Antibody variants against a Vulcanisaeta DMT family permease

The target is a DMT family permease from Vulcanisaeta, possibly one domain of it: MFVSSDVPSLIKELNEKETKILTEIYKAGGEIMLRDIWKVMGIKSKAGMPFINKLEKRGLLTKENIGSGKRVMYKVKLTEFGSAVARELVEAGSLMKVLTYDLLTRIPCFYCPYIDMCGATDEITPEKCEYLNKWIYDMLREQHG

The starting design is an antibody Fv, numbered sequentially along each chain: VH: QVQLQESGPGLVKPSETLSLTCTVSGFSVTDYYWHWVRQAPGKGLEWLGVIYSSGNAHYNTPFTSRLTISVDTSKNQFSLKLSSVTAADTAVYYCARFSFTDGAHWGQGTLVTVSS VL: EIVLTQSPDFQSVTPKEKVTITCRASQSVGNNLHWYQQKPDQSPKLLIKHADELVSGIPSRFSGSGSGTDFTLTINSLEAEDAATYYCQQHNMYPLTFGQGTKLEIK

Here is the predicted structure of the unmutated complex.
């Protein structure tokens, strides 16, 4: 087998600008004028167009010229595949925000009587802590289950 | 699933500021663009503006000097402030999400009357 | 700004008849034209997206056609519950605009 078709693998190939573009189109309802994306991202059309062309080549979006006469104005629309990728990126981003806050409020180390000495001796370390390891395991099971 | 609910005073005095809030349920307010639309009694629909995920907004031209749309992520809400109101601003105000993969979602609307 | 002009403004129609409502855009919107139904004291309800795509859950008697500047909403066999005001909306570019509406009544 020489082919990877894994959506998570494709997501890892996207850079920050490409990810932002996809998620903004999704947040706009699946379609938006390119000029509005550039306003949101704070970049100029010249800087952004290579990313649009790459995303179009990958089949994640299409662009349509809606200008009249000689004027070119692009509107972009997510493909079905692009919508699925963008939804995953947006939902993963929202989940990371929740997990970060939840981690900070529920980490057992905040309530540990040995927190001041944790890591100062070989006996009490994060790597050996049964309570931290159990908490991590329980969190993973909760997310899957 | 997705629910939008407008809230705010139903009566505003002329020259004062109309202030409304839309509470979003089922999604994070940061995950979509959000719109305000109004409808004067017996009249058609008028788009007021949109707030982008960045917190910036795009206002319909007649309202650029009087309208502010903002978001409060901690309450999962977005808001509208329309200053210097007159009787012409009496309308039902809707918050909305326009998606053409997921469909359009509208709040129930809230009537705001501008009267002395 | 893209102006949408609907015709007619008002129509009184016998049940079971075919109803046609038109929307003309002041400039091309491609297929980025959508149709809404609004009943008294209710929010608008999306019927047709992208000119001709029937929204899930909407009765098949509703259909849309057109592209560019000229669009049509058709109700193929009018039901009593279809008495409402109908709006077209363009989502081609900001500012979003709506047609003035077509009020549909049952004779």
């Amino acid at each position: 087998m020489f082919v990877s078709s894994d959506v998570p693998s494709l997501i890892k190939e996207l850079n920050e600008k490409e990810t932002k573009i996809l998620t903004e189109i999704y947040k706009a309802g699946g379609e938006i004028m390119l000029r509005d994306i550039w306003k949101v991202m704070g970049i100029k059309s010249k800087a952004g167009m290579p990313f649009i062309n790459k995303l179009e080549k990958r089949g994640l979006l299409t662009k349509e010229n809606i200008g009249s006469g000689k004027r070119v104005m692009y509107k972009v629309k997510l493909t079905e595949f692009g919508s699925a990728v963008a939804r995953e990126l947006v939902e993963a981003g929202s989940l990371m925000k929740v997990l970060t806050y939840d981690l900070l409020t529920r980490i057992p180390c905040f309530y540990c009587p040995y927190i001041d000495m944790c890591g100062a001796t070989d006996e009490i370390t994060p790597e050996k802590c049964e309570y931290l390891n159990k908490w991590i395991y329980d969190m993973l099971r909760e997310q899957h289950g | 699933q997705v629910q939008l609910q407008e809230s705010g005073p139903g009566l505003v005095k002329p020259s004062e500021t109309l202030s409304l809030t839309c509470t979003v349920s089922g999604f994070s307010v940061t995950d979509y663009y959000w719109h305000w639309v109004r409808q004067a009694p017996g009249k058609g629909l008028e788009w007021l503006g949109v707030i982008y995920s960045s917190g910036n907004a795009h206002y319909n031209t007649p309202f650029t000097s009087r309208l502010t749309i903002s978001v409060d992520t901690s309450k999962n809400q977005f808001s509208l402030k329309l200053s210097s109101v007159t009787a012409a601003d009496t309308a039902v105000y809707y918050c909305a999400r326009f998606s053409f993969t997921d469909g359009a979602h509208w709040g129930q609307g809230t009537l705001v009357t501008v009267s002395s | 700004e893209i102006v949408l002009t609907q015709s007619p403004d008002f129509q009184s129609v016998t049940p079971k008849e075919k109803v046609t409502i038109t929307c003309r855009a002041s400039q091309s919107v491609g297929n980025n034209l959508h149709w809404y139904q609004q009943k008294p004291d209710q929010s608008p309800k999306l019927l047709i997206k992208h000119a001709d795509e029937l929204v899930s859950g909407i009765p098949s008697r509703f259909s849309g056609s057109g592209s560019g500047t000229d669009f049509t909403l058709t109700i193929n066999s009018l039901e009593a519950e279809d008495a409402a005001t109908y709006y077209c909306q363009q989502h081609n570019m900001y500012p979003l605009t709506f047609g003035q509406g077509t009020k549909l009544e049952i004779k």

All structures and binding changes described here come from computational prediction, and none has been measured.

The first trial makes two replacements, light G30S and light N92L. The glycine, in CDR-L1, has no steady target contact, and the asparagine, in CDR-L3, only grazes target M33, I66 and K75. The predicted effect is that binding gets much stronger, and the pair becomes the baseline for further changes. Light S30 hydrogen-bonds to target E64, while light L92 rests against target I66 and K75 and makes a backbone hydrogen bond to the latter. Heavy F100 also gains contact with target E31. A new polar bond and better nonpolar packing may both help, but their shares cannot be separated.

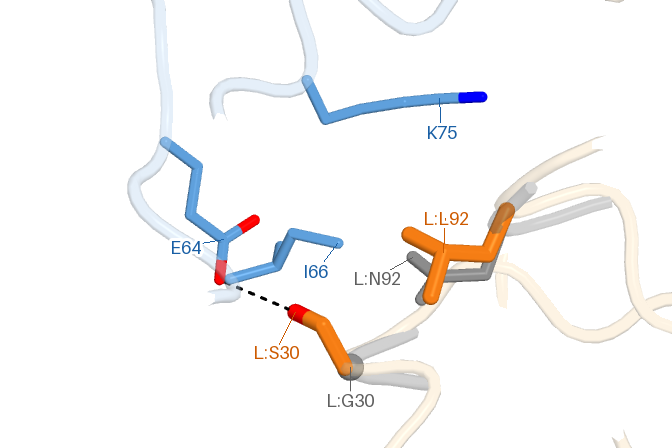
Light G30S and N92L are shown with target E64, I66 and K75, with old side chains gray, new ones orange and target residues blue. In every panel, a dashed line is a polar contact in that particular model; some don't hold up in repeat predictions, and the text doesn't count them.

The next trial combines heavy Y52W with light S30R and N32E. Heavy Y52 lies against target V40, while light S30 and N32 hydrogen-bond to target E64 and K77, respectively. With these replacements, predicted binding suffers badly, and the baseline stands. No reliable pose emerges, so contacts cannot explain the loss. Both new charges look complementary to the old partners, but longer side chains may not fit the same spaces.

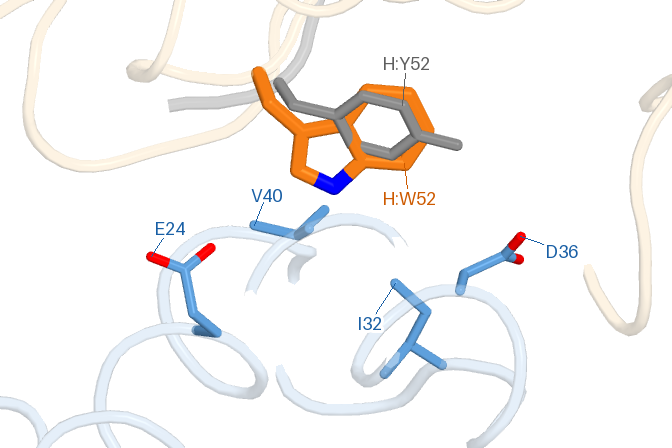
Heavy Y52W is overlaid on the earlier pose, beside target E24, I32, D36 and V40.

Heavy D102M comes next, with light L92W. The aspartate, in CDR-H3, forms a salt bridge with target R87 and a hydrogen bond to target Y26, while the leucine touches target I66 and K75. This mutant is expected to bind far less avidly than the baseline and is set aside. Its placement is uncertain. Methionine cannot form a salt bridge and tryptophan may crowd the leucine's site, so either could be responsible.

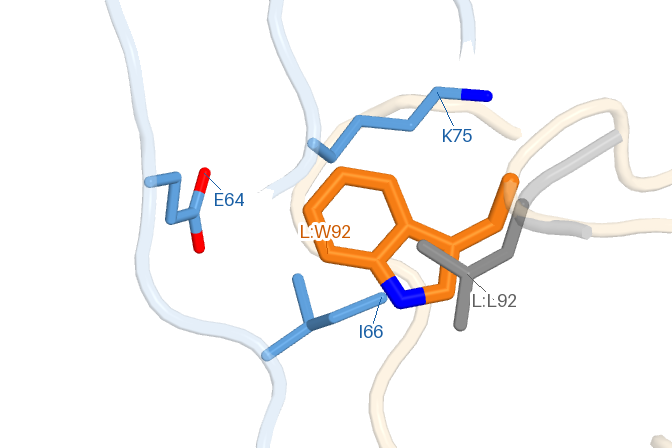
Light L92W is shown with target E64, I66 and K75.

Another trial makes heavy Y33M, F98M and S99T. Heavy Y33, in CDR-H1, hydrogen-bonds to target E24, pairs backbones with target K27, and lies against target K27, A28 and I32. Heavy F98 brushes target A28 and G29, and heavy S99 brushes the latter. Against the baseline, the computed result is far worse, and nothing is kept. The antibody sits differently, with heavy M33 on target K39 and V40, heavy M98 just reaching target V40, and heavy T99 on target G42. Removing the tyrosine may have cost the original pose an anchor.

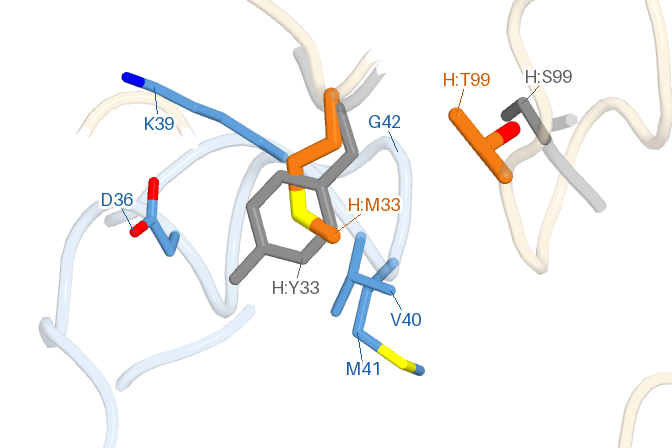
Heavy Y33M and S99T appear with target D36, K39, V40, M41 and G42, the old binder overlaid on the new pose.

Heavy Y32N is then paired with light H50K. The tyrosine touches target Y26 and K27 and hydrogen-bonds to the former, while the histidine, in CDR-L2, both touches and hydrogen-bonds to target E31. Next to the baseline, this variant is predicted to bind far worse and is dropped. Its pose is too uncertain to read. Asparagine offers less packing surface, and a flexible lysine may not reproduce the histidine ring's fit despite its suitable charge.

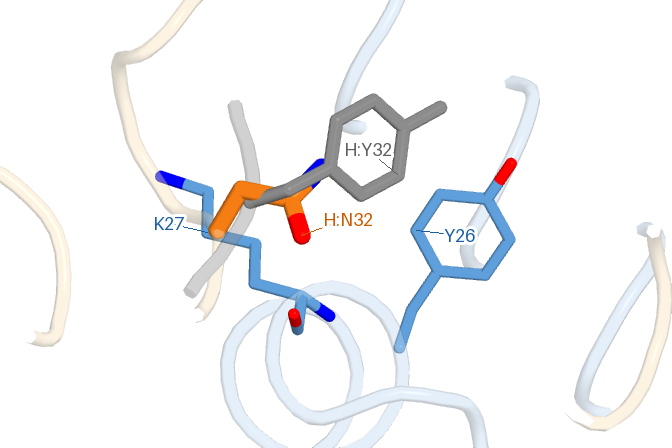
Heavy Y32N is overlaid on the earlier pose, beside target Y26 and K27.

Heavy A104T changes a CDR-H3 residue with no steady target contact. The expected effect is that binding gets stronger, and the replacement joins the baseline. The threonine makes no lasting contact either, so the contacts do not explain the gain. An influence on loop shape is one possibility.

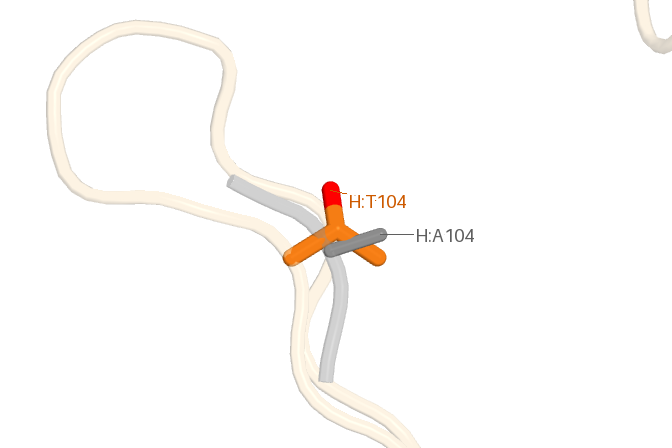
Heavy A104T is shown with no target residue close enough to draw.

Heavy D31L replaces a CDR-H1 aspartate that rests on target V90 and hydrogen-bonds to target S94. Here modelled binding suffers greatly, and the aspartate stays. Leucine still meets target V90, but its side chain cannot hydrogen-bond, and neighbouring heavy T30 loses its bonds to target K27 and K97. This lone replacement suggests that nonpolar contact cannot make up for the local polar network.

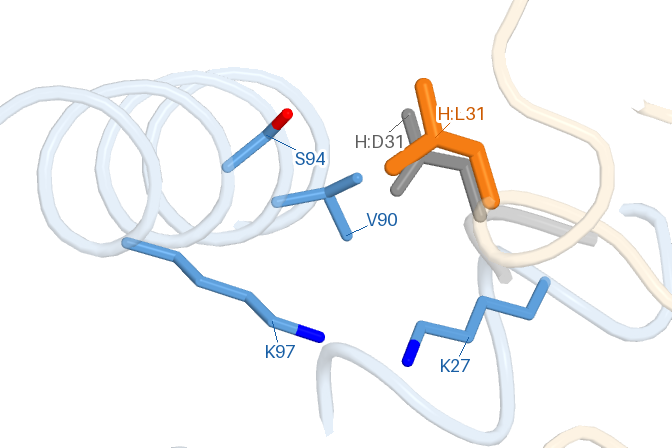
Heavy D31L is shown with target K27, V90, S94 and K97.

The following trial combines heavy Y33H and S99Q with light H91N. Heavy Y33 holds target E24, K27, A28 and I32, heavy S99 skims target G29, and light H91 makes a backbone hydrogen bond to target K75. The mutant is expected to bind much less avidly than the baseline and is not retained. Heavy H33 keeps target K27 and A28 but loses target E24 and I32, and heavy Y52 loses a bond to target D36. Heavy Q99 gains a hydrogen bond to the backbone of target G30, and light N91 gains one to target E31. These additions may be too little to offset the smaller ring's shorter reach.

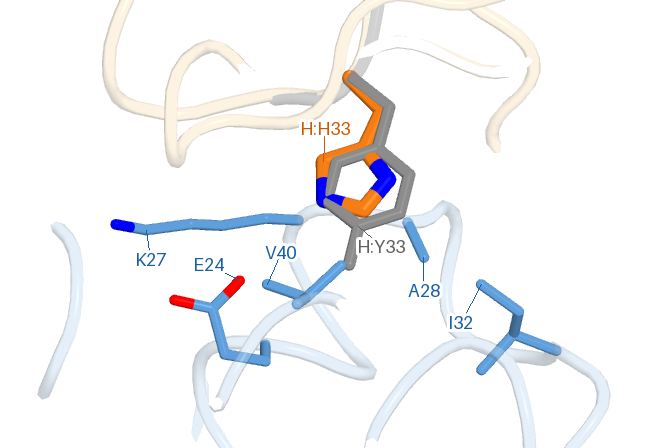
Heavy Y33H is shown with target E24, K27, A28, I32 and V40.

Heavy S28Y, Y33N and F98T are tried together. The serine grazes target S94, the tyrosine spans target E24, K27, A28 and I32, and the phenylalanine lightly touches target A28 and G29. With the baseline as reference, the prediction is far worse, and all three are discarded. The pose shifts, none of the new residues holds a steady contact, and heavy T30 and Y32 lose their hydrogen bonds to the target. Loss of heavy Y33 is again a plausible cause, though it is not isolated.

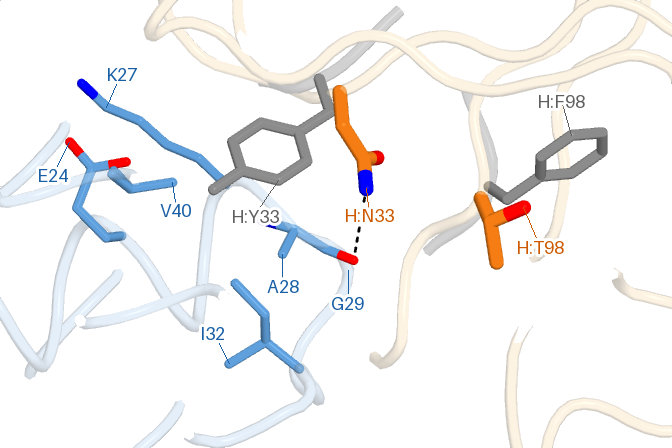
Heavy Y33N and F98T are shown with target E24, K27, A28, G29, I32 and V40.

Next come heavy T101S, light H50W and light L92D. The threonine loosely borders target Y26, G29, G30, S83 and R87, the histidine bonds to target E31, and the leucine covers target I66 and K75. Beside the baseline, this variant binds far worse in the prediction and is left behind. No dependable pose is available. Aspartate may be poorly suited to nonpolar target I66, and tryptophan may be too bulky beside target E31.

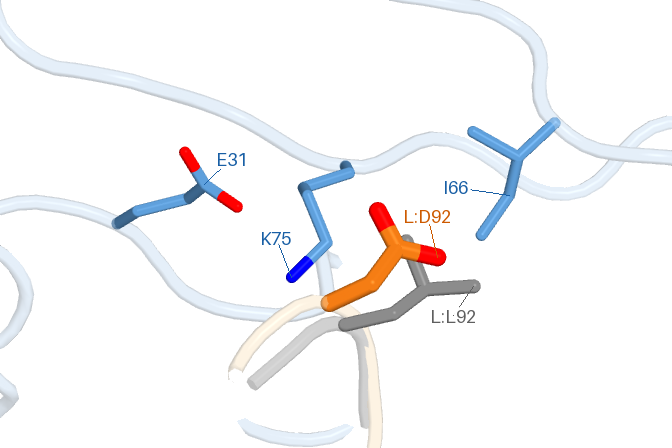
Light L92D is shown with target E31, I66 and K75.

A further trial makes heavy W34L, heavy T101V and light D52S. Of the old residues, only the threonine reaches the target, with the same glancing contacts. The predicted effect is stronger binding, and all three enter the baseline. Heavy V101 settles against target Y26, G30 and S83 and makes a backbone hydrogen bond to target R87, although heavy Y52 loses its bond to target D36. Valine resembles threonine with a methyl in place of the hydroxyl, which may favor closer packing. The other two replacements make no steady contact but could contribute indirectly.

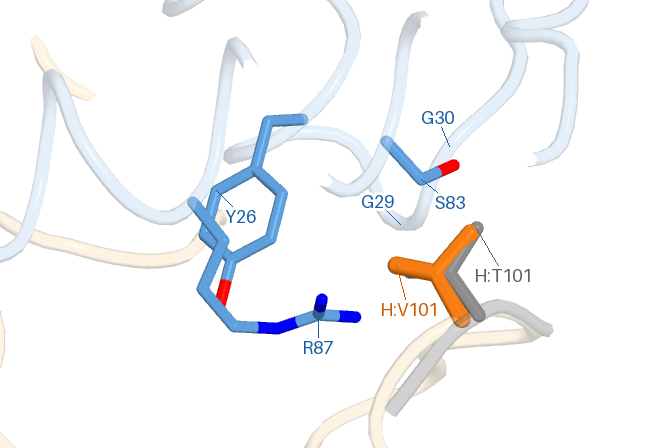
Heavy T101V is shown with target Y26, G29, G30, S83 and R87.

Heavy Y33F and V101I are then combined with light L92Q. The tyrosine bonds to target E24 amid its other contacts, the valine fits against target Y26, G30 and S83, and the leucine meets target I66 and K75. For this set, computed binding suffers severely, and the baseline holds. The pose cannot be trusted, leaving only chemical inference. Phenylalanine lacks the hydroxyl, isoleucine may overfill the valine's space, and glutamine makes a nonpolar contact polar.

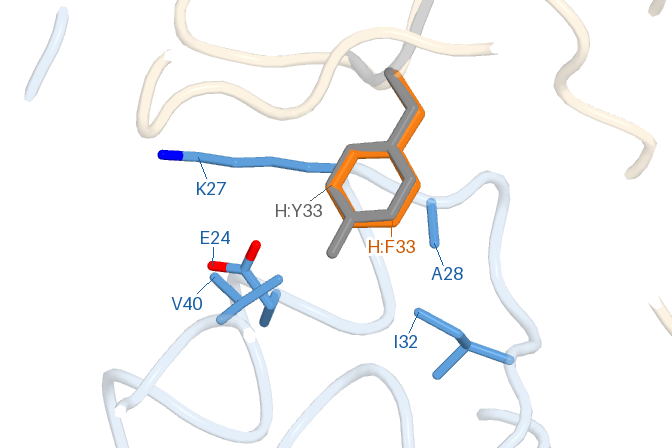
Heavy Y33F is overlaid on the earlier pose, beside target E24, K27, A28, I32 and V40.

Heavy S53N is tried with light H50K and H91E. The serine, in CDR-H2, bonds to target E24 and touches target K27, light H50 engages target E31, and light H91 makes its backbone bond to target K75. The mutant is predicted to bind far less avidly than the baseline and is rejected. The antibody moves elsewhere, with light E91 hydrogen-bonding to target S5, heavy N53 brushing target P8, and light K50 lacking a steady partner. The move suggests that the original site no longer suits this combination.

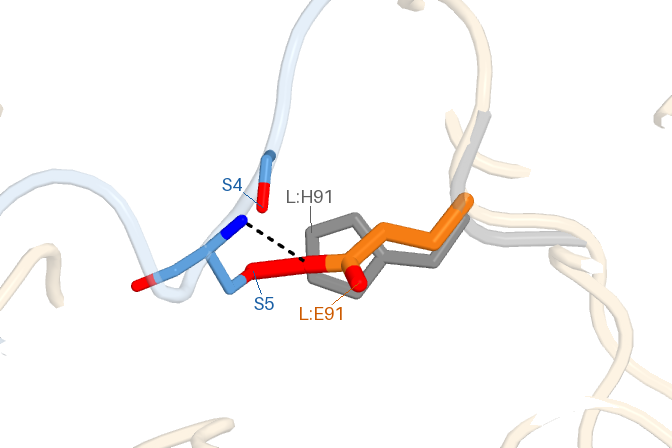
Light H91E appears with target S4 and S5, the old binder overlaid on the new pose.

Heavy D31Y is paired with heavy F98N. The aspartate contacts target V90 and S94, and the phenylalanine skims target A28 and G29. Compared with the baseline, predicted binding is worse, and neither is kept. Heavy Y31 retains target V90 but loses the bond to target S94, while heavy N98 keeps the same faint contacts. Heavy T30 loses its backbone bond to target K27, and light L92 its packing against target K75. The resemblance to heavy D31L points toward the missing aspartate.

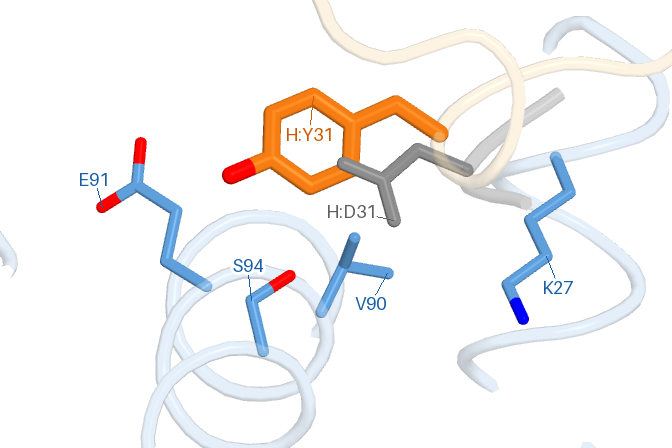
Heavy D31Y is shown with target K27, V90, E91 and S94.

The best design overall carries heavy W34L, T101V and A104T with light G30S, D52S and N92L. It has a confidently modelled interface and is predicted to bind far better than the start.

Its sequence is: VH: QVQLQESGPGLVKPSETLSLTCTVSGFSVTDYYLHWVRQAPGKGLEWLGVIYSSGNAHYNTPFTSRLTISVDTSKNQFSLKLSSVTAADTAVYYCARFSFVDGTHWGQGTLVTVSS VL: EIVLTQSPDFQSVTPKEKVTITCRASQSVSNNLHWYQQKPDQSPKLLIKHASELVSGIPSRFSGSGSGTDFTLTINSLEAEDAATYYCQQHLMYPLTFGQGTKLEIK

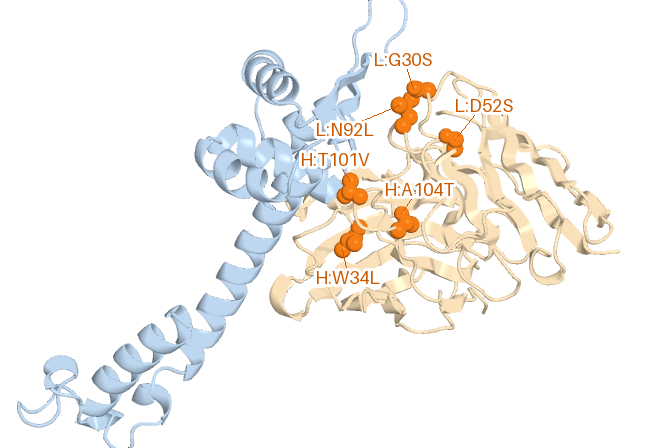
The whole final complex shows the target in pale blue and the binder in pale orange, with side chains that differ from the start as orange spheres.

On the heavy chain, the predictions favor tyrosines at positions 32 and 33 against the helix bearing target E24, Y26 and K27, with heavy S53 also bonding to target E24. Every variant lacking heavy Y33 fares far worse, though each carries other replacements. Aspartate is favored at heavy 31 for target S94 and at heavy 102 for target R87. A compact valine suits heavy 101, beside the backbone pairing of heavy F100 with target G29, and threonine at heavy 104 helps without steady contact.

On the light chain, the predictions favor small polar residues at positions 30 to 32 for target E64 and K77, histidine at 50 for target E31, and leucine at 92 for target I66 and K75. They argue against trading fitted polar contacts for bulk, putting polar or oversized residues at light 92, and choosing replacements by charge alone. Most of these preferences rest on grouped replacements, and only those at heavy 31 and 104 are tested singly.